Scientist: How does a nanobody hold a site that mixes oily side chains with exposed polar backbone, when every hydrogen bond it makes has to compete with water? The target is a MaoC family dehydratase from Erythrobacteraceae.

Target sequence: MTQAIRFDDYAAFDALAARGYAPWGEPVAIEREAVAAFQRVTGAAGDAATIPGLMLQAMLPRLTPGHDWSVTGAKGALNLGSPMIRFDPAVPSGARLQGRSKLSFARPHPKGTLMALDFELREQGCEAPCLTSTIELLYLGEPA

Starting nanobody: EVQLVESGGGLVQAGGSLRLSCVASGIPFSSWNWAWYRQPPGNERDWVATIIIGITIYADSVKGRFTVSRDNAKNTLYLQMNSLEPEDTATYYCWDQSLGIWGQGTLVTVSS

Predicted complex (target, then binder):
């Protein structure tokens, strides 16, 4: 069941932000073959023994579960990028990764609503995350 | 070659359902911002729904009737359309913000 929230309902977004991180997702393996393909596409050298940190970032949509809420009333949404990406420690190829996310904030923007989401990835069985990242989204629209 | 290919369109009676698919090929990573648009006959292309990093977003006209989802293993975007109305008649397009590309479209016709 998905809670529908208008893109300009900041009280509702504040309530979502107060929930903190969702539970960790199901583990997903990133195989050496995939790492090698990423290195070839990006022109990186190496034996694909460890997963590049930027590959972890690029795969966040695959590695993190969806939310139990949706956004309505907007005319579209854009990924504006990431103001922060950190990756440490190194993760071996073949590792099984779990992701989770939380809403950090949503606030007015001249073109609609700016939303920040925080993400973490961890290797299955590890306590500390191997990636932390913030992604900013822009919902386009006129307030009601 | 990088491509988005829509399928699943067709003729359906009002009140019926369809599921559209959009398969992305030719890329080694998951798409981040993936959307459905539609172009009704004689009209401009309108946004329908987006999935962006696990968040689903809907136009008011389809809220509660349409559901966007993705299958990460198949790199496929879905649009489940329920309670279809004649006003939903359009060519439906898949769009990927990361790639800056559109699919070819799939026609949906809803008869009264």
């Amino acid at each position: 069941m998905t809670q529908a929230i208008r893109f300009d309902d900041y009280a509702a977004f504040d309530a979502l932000a107060a929930r903190g991180y969702a539970p960790w997702g199901e583990p997903v393996a990133i195989e050496r073959e995939a790492v090698a393909a990423f290195q070839r596409v990006t022109g990186a050298a190496g034996d694909a023994a460890t997963i590049p940190g930027l590959m972890l970032q690029a795969m966040l949509p695959r590695l993190t579960p969806g939310h139990d809420w949706s956004v309505t009333g907007a005319k579209g949404a854009l990924n504006l990028g990431s103001p922060m990406i950190r990756f440490d420690p190194a993760v071996p190829s073949g590792a099984r990764l779990q992701g989770r996310s939380k809403l950090s904030f949503a606030r007015p923007h001249p073109k609609g609503t700016l939303m920040a989401l925080d993400f973490e990835l961890r290797e299955q069985g590890c306590e500390a995350p191997c990636l932390t990242s913030t992604i900013e989204l822009l919902y386009l629209g006129e307030p009601a | 070659e990088v491509q988005l290919v829509e399928s699943g369109g067709g003729l359906v009676q009002a009140g019926g359902s369809l599921r559209l698919s959009c398969v992305a090929s030719g890329i080694p990573f998951s798409s981040w911002n993936w959307a459905w648009y539609r172009q009704p006959p004689g009209n401009e292309r309108d946004w329908v729904a987006t999935i962006i990093i696990g968040i689903t977003i809907y136009a008011d006209s389809v809220k509660g009737r349409f559901t966007v989802s993705r299958d990460n293993a198949k790199n496929t975007l879905y649009l489940q359309m329920n309670s279809l109305e004649p006003e939903d008649t359009a060519t439906y397009y898949c769009w990927d913000q990361s790639l800056g590309i559109w699919g070819q479209g799939t026609l949906v016709t809803v008869s009264s």

Colleague: It has to cover the nonpolar surface while giving partners to the polar groups it buries. All structures and outcomes here come from computation, and no affinity is measured. Numbering runs sequentially along each chain, without an antibody scheme.

At the start, the binder's CDR2 loop pairs with target backbone at His67 and Val71 and rests its isoleucines on a hydrophobic patch that includes Leu117, Phe119, Ile135 and Leu137. CDR1 reaches the target helix around Pro61, and CDR3 touches target Leu78.

Scientist: With that design as the baseline, what does S30Y in CDR1 do?

Colleague: Computed binding goes up, and the variant becomes the baseline. Both serine and tyrosine lie against target Arg62. The ring probably covers more of the arginine's long side chain and flat, charged end.

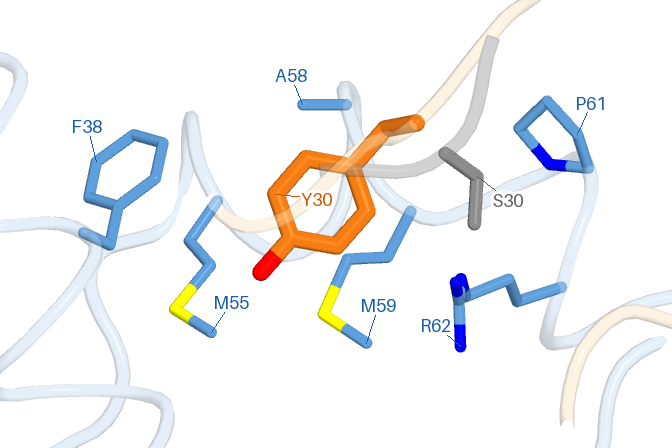
S30Y beside target Met59, Pro61 and Arg62, with the old side chain gray, the new one orange and target residues blue. These views use one predicted model apiece and draw its polar contacts as dashes; the text counts only contacts that most of the models share.

Scientist: What about T56W, in CDR2?

Colleague: It sends computed binding down, so threonine stays. Either residue makes a backbone hydrogen bond with target Val71, and the tryptophan ring finds no additional partner. The contacts leave the decline unexplained.

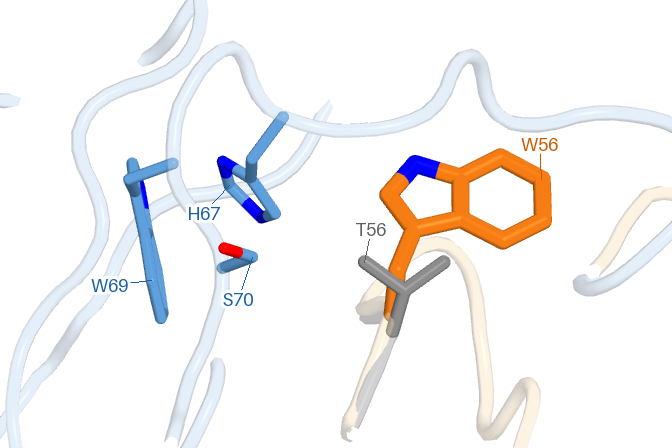
T56W with target His67, Trp69 and Ser70.

Scientist: And I53D, in the same loop?

Colleague: Computed binding goes down, and the baseline stands. Isoleucine lies against target Phe119 and Ile135. Aspartate hydrogen-bonds to target His67, but it leaves Ile135 and puts a charge beside Leu117 and Phe119, where shedding water is likely costly. Binder Trp32 also shifts, losing its hydrogen bond to target Ala58.

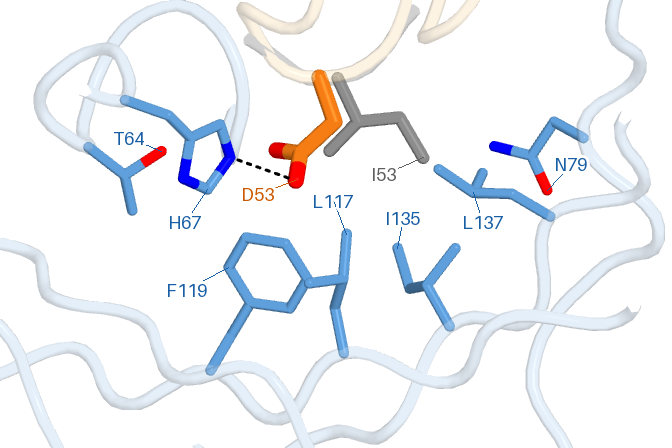
I53D among target His67, Leu117, Phe119 and Ile135.

Scientist: How does N33S fare in CDR1?

Colleague: Computed binding holds about level, so asparagine is kept. Its hydrogen bond to the backbone of target Ala77 disappears, and serine only grazes target Asn79. That bond seems dispensable, or is offset by small gains such as binder Ile57 reaching Ala77.

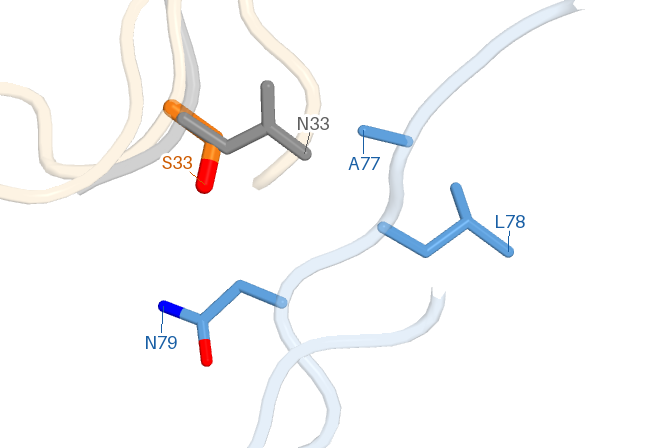
N33S beside target Ala77, Leu78 and Asn79.

Scientist: G54P puts a rigid residue into CDR2. What follows?

Colleague: There is little change in computed binding, and glycine remains. Proline keeps the backbone hydrogen bond with target His67 and adds contact with His67, Leu117 and Phe119. Meanwhile, binder Trp32 loses its hold on target Gln57 and Ala58, so gains and losses may cancel.

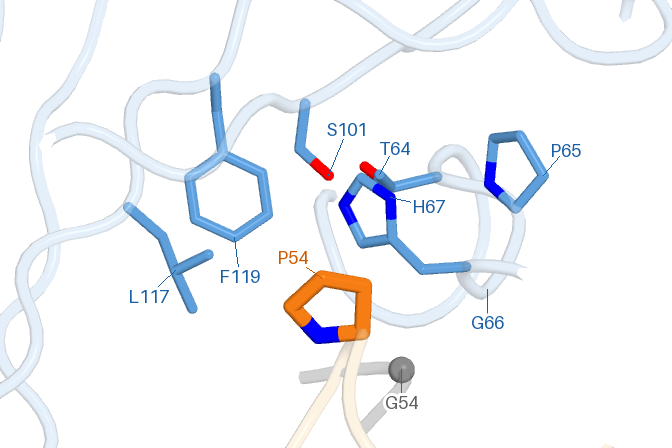
G54P with target His67, Leu117 and Phe119.

Scientist: What happens with I53L, which just moves a branch?

Colleague: Computed binding stays much the same, as the baseline does. Leucine keeps isoleucine's contacts with target Phe119 and Ile135 and adds Pro61, Leu117 and Leu137. The patch appears to accept either shape, and touching more residues brings no clear advantage.

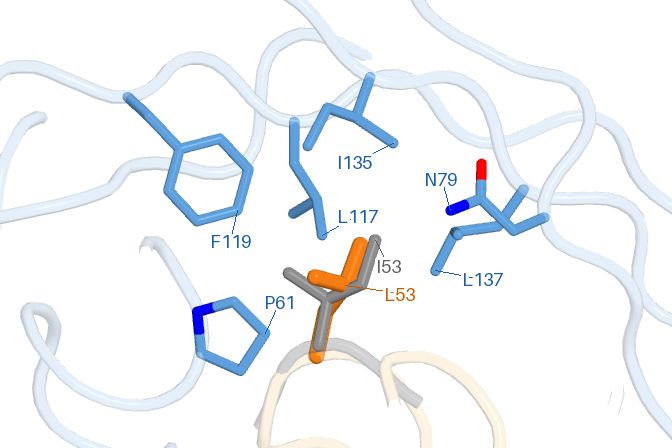
I53L among target Pro61, Leu117, Phe119, Ile135 and Leu137.

Scientist: Does Y58F, in CDR2, make a difference?

Colleague: Computed binding is essentially unchanged, so tyrosine stays. Both residues lean on target Ser70 and make a backbone hydrogen bond with Val71. The hydroxyl, which is all that distinguishes them, seems to contribute little.

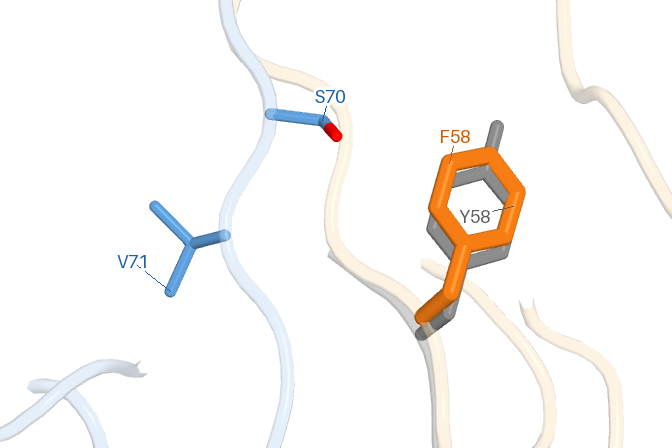
Y58F beside target Ser70 and Val71.

Scientist: What about Q97N, in CDR3?

Colleague: Down goes computed binding, and glutamine is retained. In this baseline it touches target Leu78 and hydrogen-bonds to the backbone of Asn79. Asparagine has the same amide on a chain one carbon shorter and makes no lasting contact, which suggests that reach matters. Binder Tyr58 and Asp60 also lose hydrogen bonds to target Val71 and Gly73, respectively.

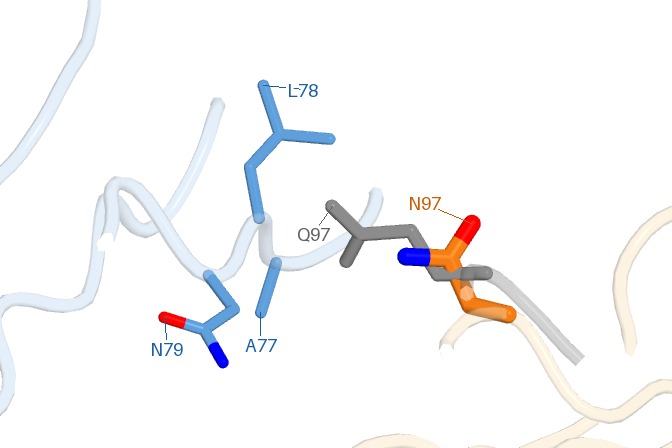
Q97N near target Ala77, Leu78 and Asn79.

Scientist: Back in CDR1, how does N33F compare?

Colleague: Computed binding goes down, so the substitution is dropped. Phenylalanine trades the hydrogen bond to target Ala77 for contact with Ala77, Leu78 and Asn79, while binder Ile52 loses touch with the first two. Serine gives up the same bond without a penalty, so crowding by the ring is the likelier cause.

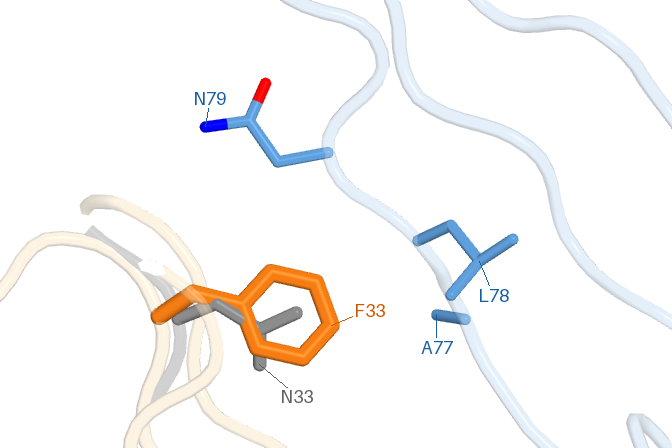
N33F against target Ala77, Leu78 and Asn79.

Scientist: What if I27F in CDR1 comes together with I52M and G54Y in CDR2?

Colleague: Computed binding goes down sharply, and the baseline is kept. In that baseline, binder Ile27 has no stable target contact, Ile52 lies against target Ala77 through Asn79 and Leu137, and Gly54 pairs with His67. The variant cannot be placed reliably on the target, so there are no new contacts to interpret. Crowding in CDR2 is conceivable, but no single substitution can be blamed.

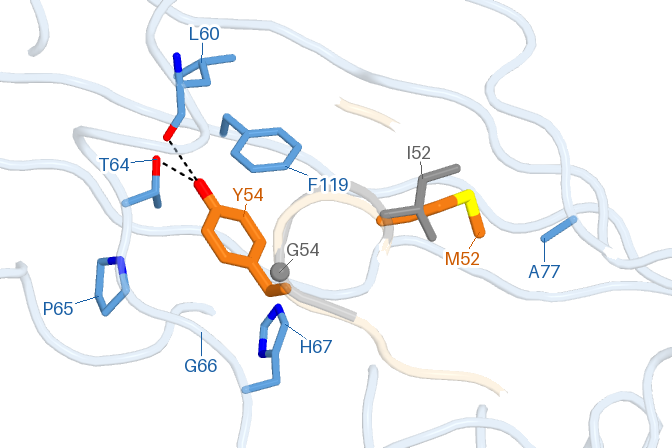
G54Y and I52M with target His67, Ala77 and Phe119.

Scientist: How about W32F in CDR1, combined with I53L and T56E in CDR2?

Colleague: Together they send computed binding up, and all three enter the baseline. Phe32 keeps tryptophan's contacts with target Ala58, Pro61 and Ile135, but gives up Gln57, Asn79 and the hydrogen bond to Ala58. Leu53 spreads across the hydrophobic patch, and its backbone bonds to target His67 as binder Gly54 lets go. Glu56 preserves the backbone bond with target Val71. I53L alone is neutral, so the gain may come from the other two or from the combination.

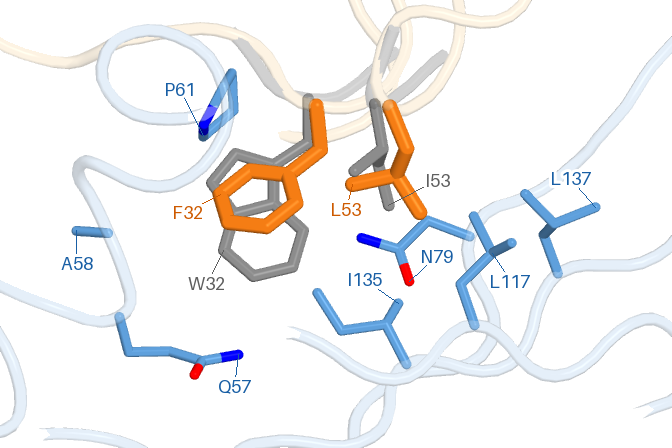
W32F and I53L among target Ala58, Pro61, Leu117, Ile135 and Leu137.

Scientist: I57V removes one carbon from CDR2. What is the result?

Colleague: Computed binding goes up by a wide margin, and valine joins the baseline. It touches target Val71 and Tyr139, just as isoleucine does. The gains appear nearby: binder Tyr58 adds a backbone hydrogen bond with target Gly73, and binder Asp60 forms a salt bridge with target Arg6. The smaller side chain may let this stretch settle closer to the target strand.

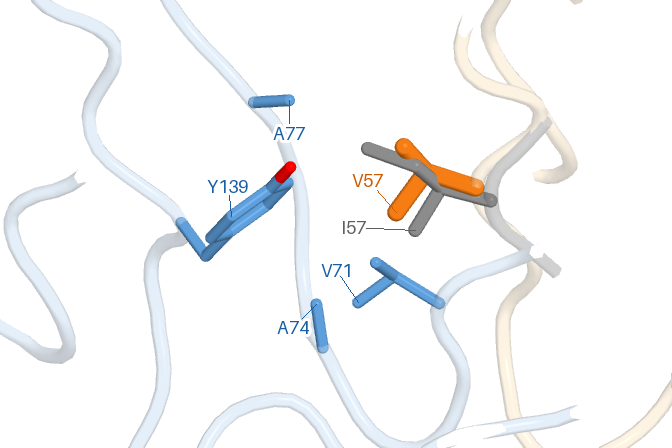
I57V with target Val71, Ala74, Ala77 and Tyr139.

Scientist: And Y58N, next door?

Colleague: That takes computed binding down, so tyrosine remains. Asparagine keeps the backbone bond with target Val71 but loses the one with Gly73, and binder Asp60's salt bridge goes too. Since phenylalanine is tolerated in an earlier baseline, an aromatic ring may help hold this backbone in position.

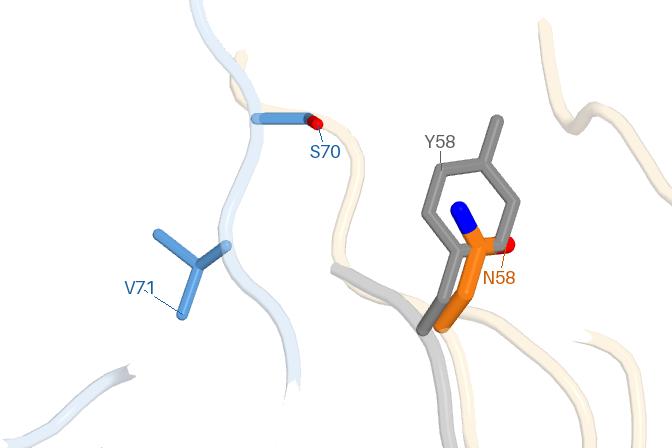
Y58N beside target Ser70 and Val71.

Scientist: What does adding a charge to CDR3 with Q97E do?

Colleague: Computed binding hardly moves, and glutamine stays. Glutamate keeps the hydrogen bond to target Asn79's backbone, though contact with Leu78 lapses, as does binder Leu53's bond to target His67. Set beside asparagine, this suggests that length and a hydrogen-bonding tip matter more than neutrality.

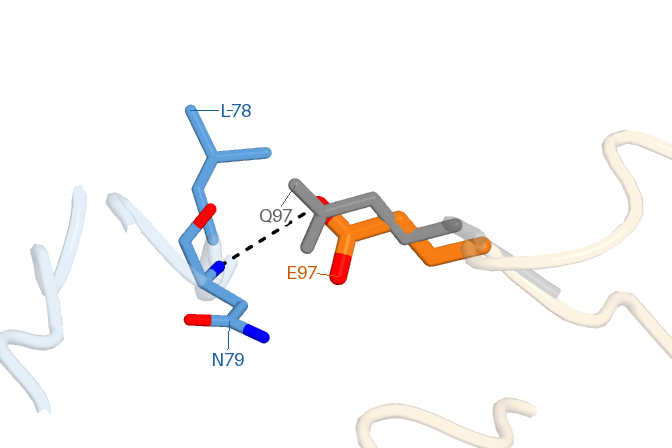
Q97E beside target Leu78 and Asn79.

Scientist: Suppose T50V and L53V in CDR2 are paired with Q97V in CDR3?

Colleague: Computed binding goes a long way down, and none is carried forward. Binder position 50 only brushes target Ala77 with either residue. Val53 still meets the hydrophobic patch but lacks the backbone bond to target His67, and Val97 loses target Leu78 and Asn79 altogether. That last loss resembles Q97N, though the three effects cannot be separated.

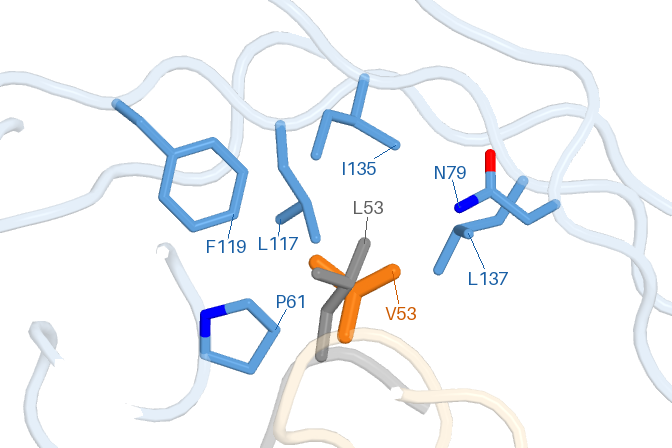
L53V among target Leu117, Phe119, Ile135 and Leu137.

Scientist: What comes of F32N in CDR1?

Colleague: Computed binding is about even, so phenylalanine is kept. The ring's contacts with target Ala58, Pro61 and Ile135 give way to a hydrogen bond with Asn79. This position apparently can work through either nonpolar contact or a polar bond.

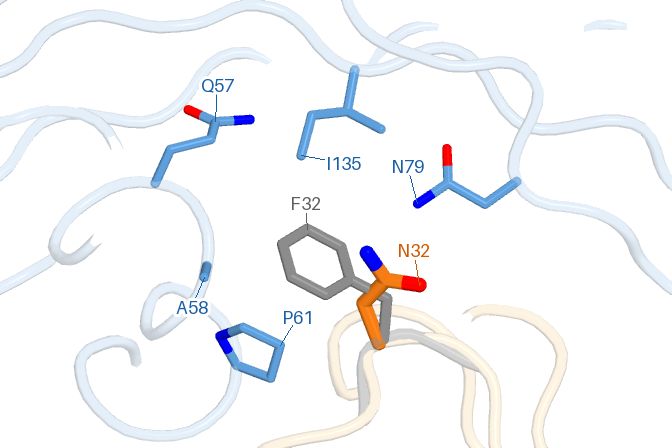
F32N with target Ala58, Pro61, Asn79 and Ile135.

Scientist: And I55L, in CDR2?

Colleague: With leucine, computed binding goes down, and isoleucine stays. Both touch target His67 and Trp69, but only isoleucine reaches Leu117. Binder Phe32 picks up target Asn79, evidently without making up the difference. Branching close to the backbone seems to suit this spot, whereas position 53 accepts either isomer.

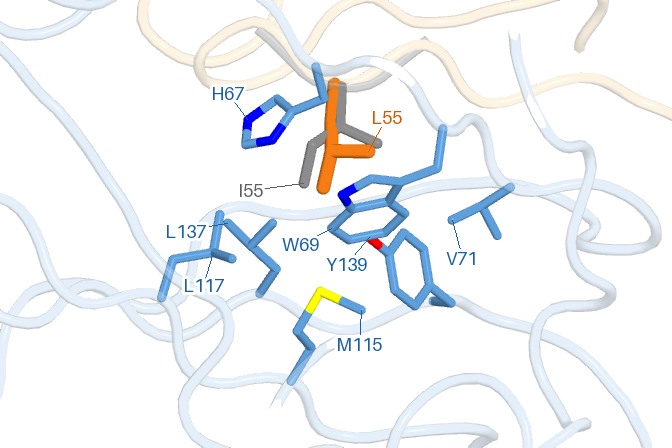
I55L beside target His67, Trp69 and Leu117.

Scientist: What about Y30S, E56K and Q97M together, one in each CDR?

Colleague: Computed binding goes steeply down, leaving the baseline as it is. Here Tyr30 touches target Met59 and hydrogen-bonds to Arg62, whereas serine scarcely meets Arg62. Lys56 reverses a charge but keeps the backbone bond with target Val71. Met97 loses the bond to target Asn79 and only skims Leu78. Binder Tyr58 also loses its bond with target Gly73. Undoing the favorable S30Y plausibly contributes, but its share is unknown.

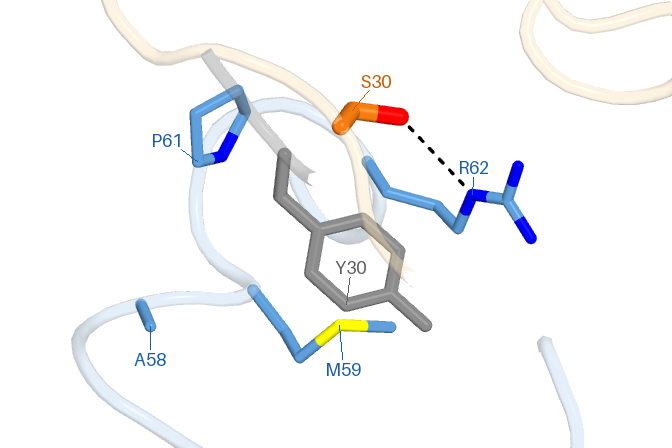
Y30S beside target Ala58, Met59, Pro61 and Arg62.

Scientist: Which design comes out best overall?

Colleague: The one carrying S30Y, W32F, I53L, T56E and I57V. Its computed binding is far above the starting design's, and its interface is predicted with confidence.

Final nanobody: EVQLVESGGGLVQAGGSLRLSCVASGIPFYSFNWAWYRQPPGNERDWVATIILGIEVYADSVKGRFTVSRDNAKNTLYLQMNSLEPEDTATYYCWDQSLGIWGQGTLVTVSS

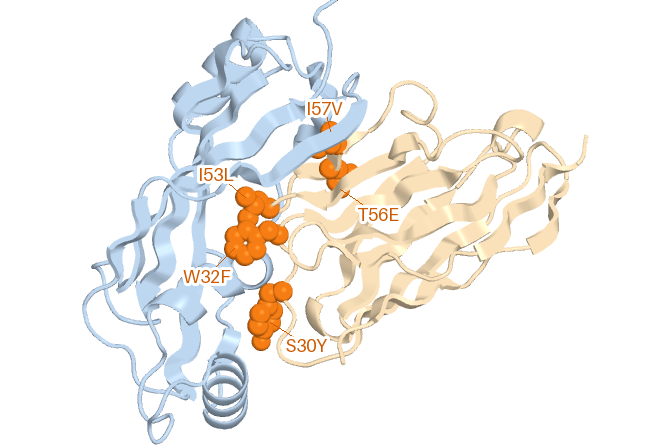
The final complex, with the target pale blue, the binder pale orange and side chains that differ from the start as orange spheres.

Scientist: So what does this target want from a binder?

Colleague: The predictions favor a CDR2 that pairs its backbone with target Val71 and Gly73 while covering the hydrophobic patch beside them. On the binder, that means isoleucine or leucine at 53, isoleucine at 55, the compact valine at 57 and an aromatic ring at 58, with Asp60 placed to meet target Arg6. Binder Ile52 and framework Trp47 cover the target from Ala74 to Asn79, though neither is varied alone.

Around that core, they favor tyrosine at binder position 30, against target Arg62, and glutamine or glutamate at 97, long enough to bond to target Asn79's backbone. Position 32 accepts phenylalanine or asparagine, and 33 suits a small polar residue. Glutamate at 56 is supported only as part of a combination.

They argue against aspartate in the hydrophobic patch at 53, bulky rings at 33 or 56, leucine at 55, and shortening 58 or 97 to asparagine. Extra contacts alone are a poor guide here, because a side chain that touches more of the target can also displace its neighbors.